The target was a MazG-like nucleotide pyrophosphohydrolase from Beephvirinae.

Target sequence: MLDLDFKKAQELVAEAIASKGDGFVYEKAGGISCQYVHGITQTWDDIMEEYENDYSTAVTGCLVGDALKRGGIPIEVLGNEYVNDSGSDELLSTLQSKDFLRVSERARYYLSDVQASQDYGVPWGKANELALQGKQFRPVLDEDGEPTGEFREYQAWTEEKTSDVPH

Starting minibinder sequence: RRRRRRPPSRELLRRFRRFLRENLPPDASFDEIEEFFERRRESGSSSGVSSSELEEFFELFLDLREDLDRIERRFRRAQ

Every structure and every effect on binding described here was predicted by computation, not measured.

## Variant 1: position 30

Replacing phenylalanine 30 with serine, in the binder's second helix, gave a much higher predicted affinity. Phe30 had rested against the target's Ser97 and Lys98, whereas Ser30 made a hydrogen bond with Ser97, backbone to backbone. Nearby, binder Pro26 gained a backbone hydrogen bond to target Arg108. Since both new bonds used the binder's main chain, removing the bulky ring may have let this segment settle closer to the target. Ser30 became part of the parent sequence.

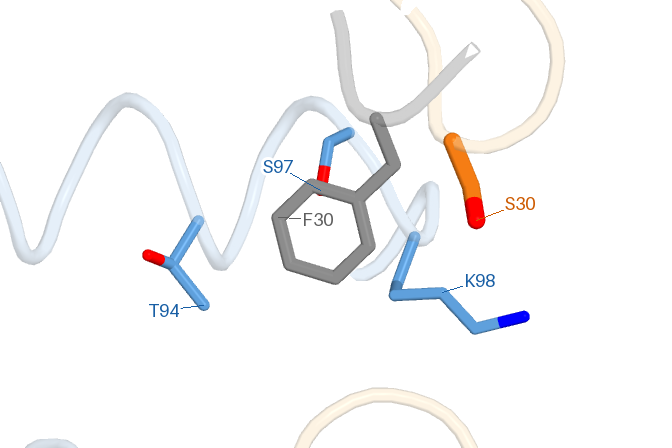
Phenylalanine 30 (gray) to serine (orange), with target residues Thr94, Ser97 and Lys98 in blue. In every panel, a dashed line is a polar contact in that particular model; a bond that most other predictions lack is treated as absent in the text.

## Variant 2: position 71

Isoleucine 71 to valine, in the third helix, left predicted affinity far lower. Ile71 had lain across target Pro74, Glu76 and Val77. Valine, one carbon smaller, reached only the last two, although binder Leu68 picked up a contact with target Asn80. Reduced nonpolar contact with Pro74 may explain the drop in this sequence. The parent kept Ile71.

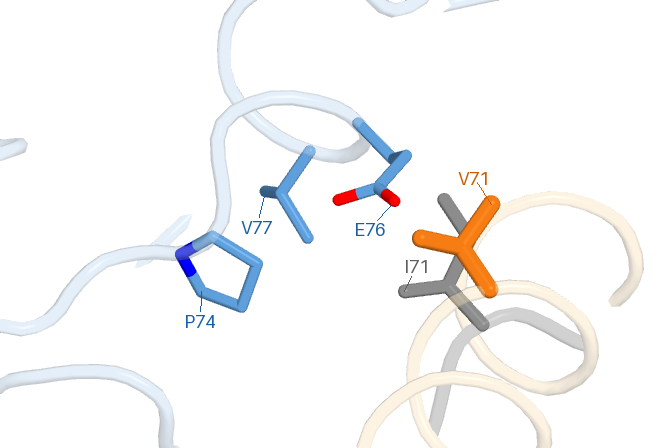
Isoleucine 71 to valine, beside target Pro74, Glu76 and Val77.

## Variant 3: position 63

Changing aspartate 63 to glutamate made little difference to predicted affinity. From the third helix, either acid lay against target Tyr82 and hydrogen-bonded to it. The site apparently had room for an extra methylene group without losing the carboxylate's interaction. Asp63 stayed.

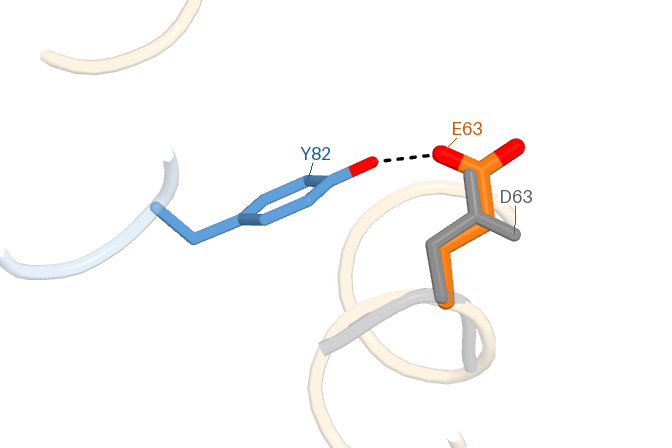
Aspartate 63 to glutamate, next to target Tyr82.

## Variant 4: position 60

With leucine 60 changed to glycine, predicted affinity fell sharply. Leu60, about a helical turn before Asp63, had also pressed against target Tyr82. The variant could not be placed reliably on the target, so its contacts were unknown. Glycine removes the hydrophobic side chain and tends to destabilize helices, and either effect could have contributed. The replacement was dropped.

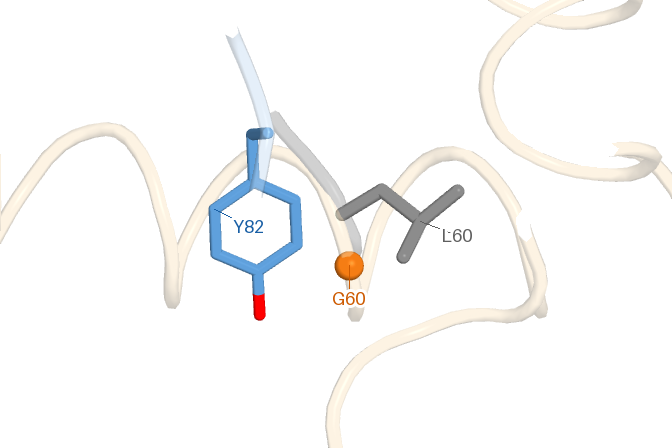
Leucine 60 to glycine near target Tyr82, with the variant overlaid on the parent's pose.

## Variant 5: positions 5 and 17

Arginine 5 to alanine and arginine 17 to phenylalanine, made together, produced a higher predicted affinity. Position 5, in the binder's opening loop, had no persistent target contact in either the parent or the variant. In the first helix, Arg17 had formed a salt bridge with target Asp85, hydrogen-bonded to the backbone of Tyr82, and touched Asp85, Ser86 and Glu90. Phe17 kept only the contact with Glu90, and the bond between binder Pro26 and target Arg108 disappeared.

These losses did not explain the gain, and neither replacement could be credited alone. Both Ala5 and Phe17 entered the parent sequence.

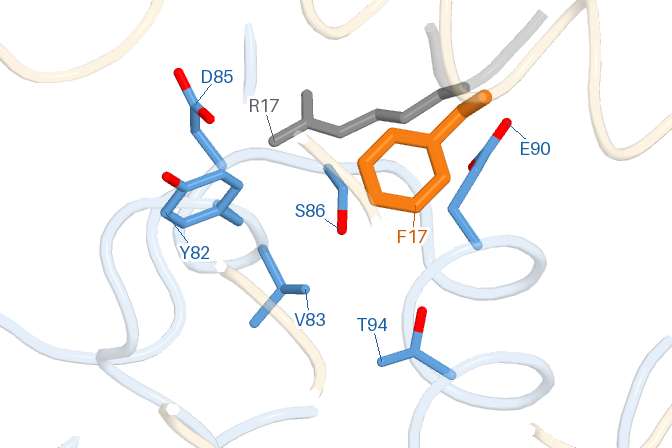
Arginine 17 to phenylalanine, among target Tyr82, Val83, Asp85, Ser86, Glu90 and Thr94.

## Variant 6: position 16

Phenylalanine 16 to leucine lowered predicted affinity greatly. Neither residue at this first-helix position made lasting contact with the target, yet binder Leu68 lost its contact with target Val77. One possibility is that the aromatic ring supported the binder's own fold and so helped position the third helix. Phe16 was retained.

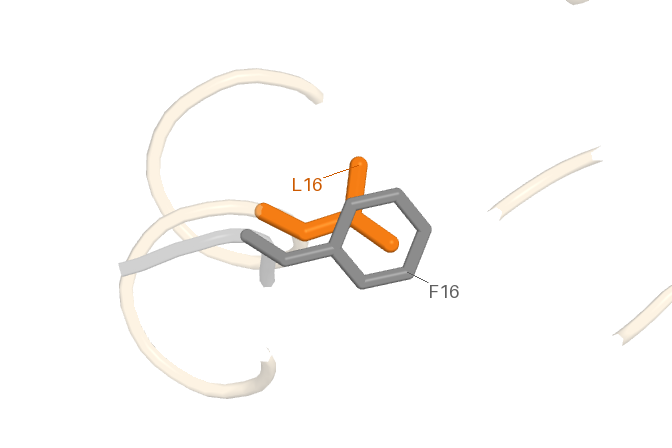
Phenylalanine 16 to leucine, with no target residue near enough to show.

## Variant 7: position 71

Isoleucine 71 to valine, repeated in the parent that now carried Ala5 and Phe17, left predicted affinity essentially unchanged. This time valine reached target Pro74 as well as Glu76 and Val77, just as isoleucine did, and binder Phe17 gained a contact with target Ser86. The contrast with variant 2 suggested that the cost of a shorter side chain depended on the surrounding sequence, perhaps through whether Pro74 remained in reach. Ile71 stayed in the parent.

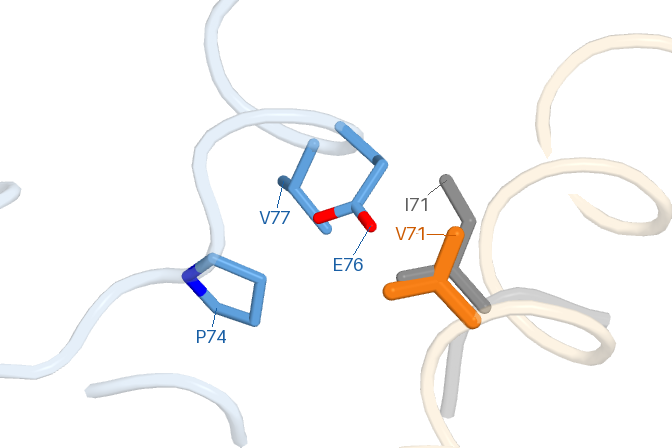
Isoleucine 71 to valine in the later parent, with target Pro74, Glu76 and Val77.

## Variant 8: position 65

When arginine 65 in the third helix became asparagine, predicted affinity held level. Arg65 had only grazed target Lys98, while Asn65 lay against it and formed a hydrogen bond. A neutral amide would seem a better neighbor for lysine than another positive charge, but exposed hydrogen bonds compete with water, which may be why this one brought no clear benefit. The parent kept Arg65.

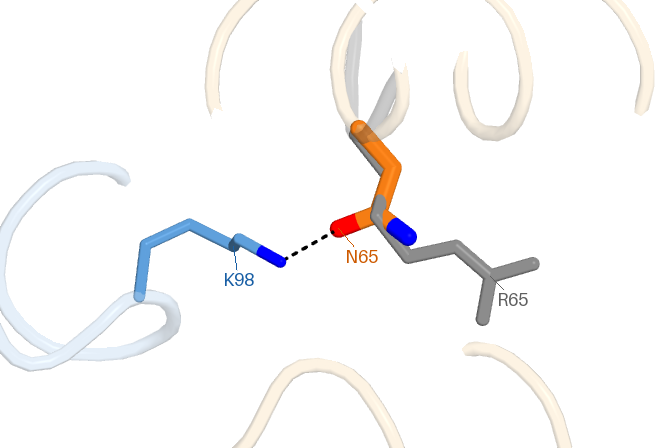
Arginine 65 to asparagine, beside target Lys98.

## Variant 9: position 26

Proline 26 to glutamine, in the loop between the first two helices, had no clear effect on predicted affinity. Pro26 had made a backbone hydrogen bond to target Ser93. Gln26 instead hydrogen-bonded to target Asp89 and rested against Arg108, to which it also made a backbone hydrogen bond. The new contacts may have merely offset the loss of the old bond and of proline's rigidity. The replacement was not carried forward.

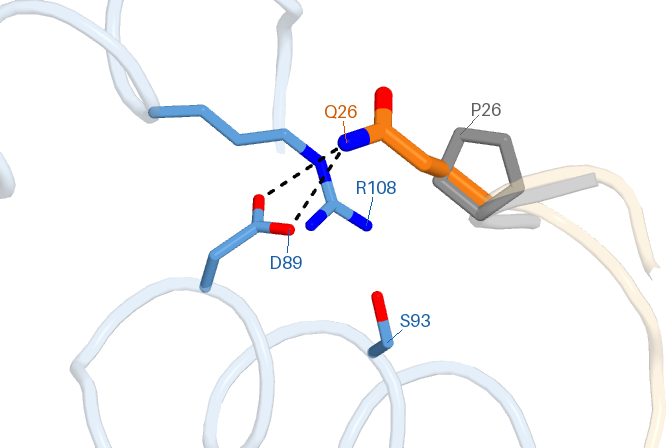
Proline 26 to glutamine, with target Asp89, Ser93 and Arg108.

## Variant 10: position 63

Aspartate 63 to valine resulted in lower predicted affinity. Valine still touched target Tyr82, but its nonpolar side chain could not accept a hydrogen bond. Glutamate had preserved both the bond and the predicted affinity, so the polar interaction probably mattered, though valine's branched shape might also have fitted the helix poorly. Asp63 remained.

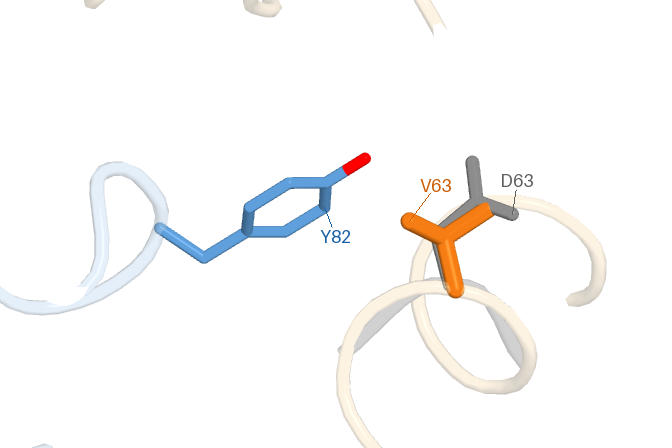
Aspartate 63 to valine, next to target Tyr82.

## Variant 11: position 6

After arginine 6 was changed to lysine, predicted affinity was about the same. Neither side chain engaged the target consistently from this part of the opening loop, and the positive charge was conserved, so the interface presumably saw little difference. The parent kept Arg6.

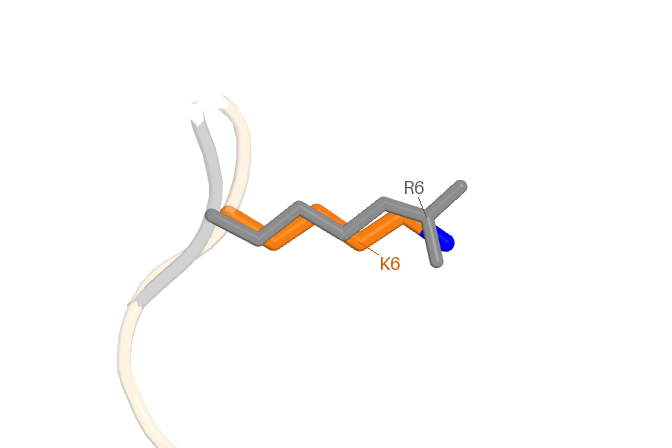
Arginine 6 to lysine, with no target residue close enough to appear.

## Variant 12: position 75

Phenylalanine 75 to serine, near the end of the third helix, scarcely moved predicted affinity. The ring had leaned on target Pro74, whereas serine made no stable contact. That ring contact therefore seemed dispensable, possibly because binder Ile71 also covered Pro74. Phe75 was left in place.

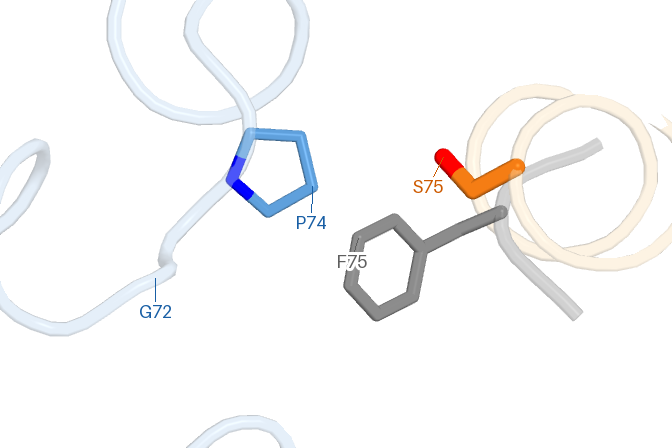
Phenylalanine 75 to serine, near target Gly72 and Pro74.

## Variant 13: position 26

Proline 26 to serine gave a predicted affinity similar to the parent's. Serine preserved the backbone hydrogen bond to target Ser93, an interaction that needs no particular side chain. Elsewhere, binder Leu60 lost contact with target Tyr82 at no evident cost, hinting that glycine at position 60 had disturbed more than that one contact. Pro26 was retained.

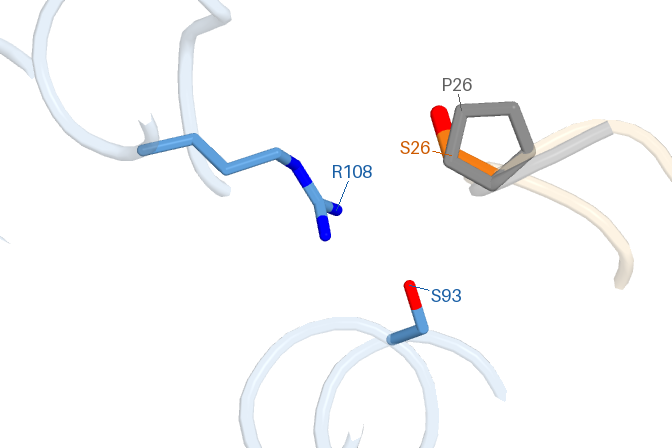
Proline 26 to serine, with target Ser93 and Arg108.

## Variant 14: position 17

Changing phenylalanine 17 to histidine kept predicted affinity roughly where it was. His17 maintained the contact with target Glu90, added one with Ser86, and hydrogen-bonded to the backbone of Tyr82, as arginine once had. A smaller, more polar ring could apparently stand in for phenylalanine, although its extra contacts offered no clear advantage. Phe17 stayed.

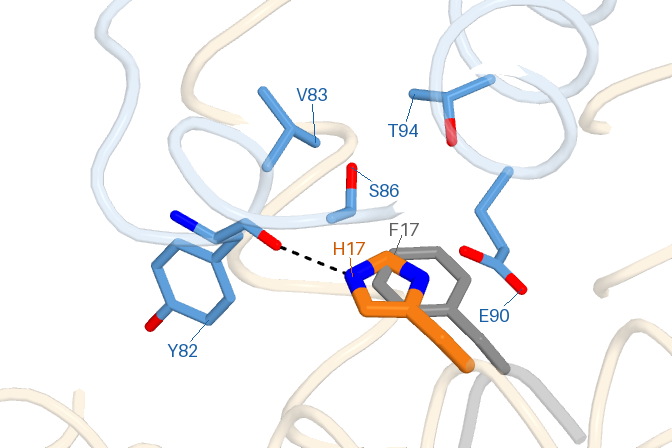
Phenylalanine 17 to histidine, among target Tyr82, Val83, Ser86, Glu90 and Thr94.

## Variant 15: position 17

Phenylalanine 17 to leucine made predicted affinity much lower. Phe17 had rested on target Glu90, but the leucine variant yielded no dependable bound arrangement to compare. Phenylalanine, histidine and the original arginine had all supported a modelled complex, and all end in a flat group. That shape may have suited this largely polar patch better than a branched aliphatic chain. The replacement was discarded.

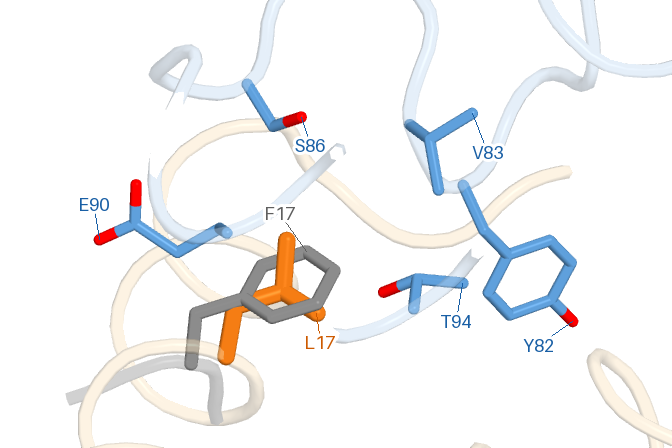
Phenylalanine 17 to leucine, shown with target Tyr82, Val83, Ser86, Glu90 and Thr94.

## The resulting design

The best design overall was variant 5, carrying arginine 5 to alanine, arginine 17 to phenylalanine and phenylalanine 30 to serine. Its predicted affinity was far higher than that of the starting design, and its interface was modelled with confidence.

Final sequence: RRRRARPPSRELLRRFFRFLRENLPPDASSDEIEEFFERRRESGSSSGVSSSELEEFFELFLDLREDLDRIERRFRRAQ

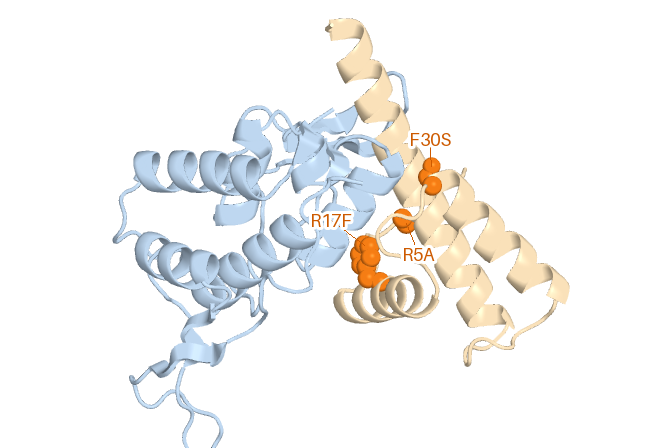
The whole final complex, with the target pale blue, the binder pale orange and the side chains that differ from the start as orange spheres.

## What the predictions favored

The modelled interface centered on target Tyr82, which was surrounded by binder Pro8, Leu13, Leu60, Asp63 and Leu64. Here the predictions favored a hydrogen-bond acceptor at position 63, either aspartate or glutamate, and leucine over glycine at 60. Binder Leu68 and Ile71 covered a second patch around target Val77, where isoleucine at 71 was more dependable than valine. Salt bridges joined binder Arg3, Arg10 and Arg21 to target Glu81, Asp85 and Glu90, respectively, and binder Asp69 and Glu72 to target Lys98, though none of these was tested by replacement.

The predictions strongly favored small serine over phenylalanine at binder position 30, where the backbone met target Ser97. They also favored a flat ring, phenylalanine or histidine, at position 17 opposite target Glu90. Binder positions 6, 26, 65 and 75 tolerated the replacements tried, and extra hydrogen bonds did not by themselves raise predicted affinity. The choices to avoid were glycine at 60, valine at 63, and leucine at either 17 or 16, even though position 16 had no lasting contact with the target.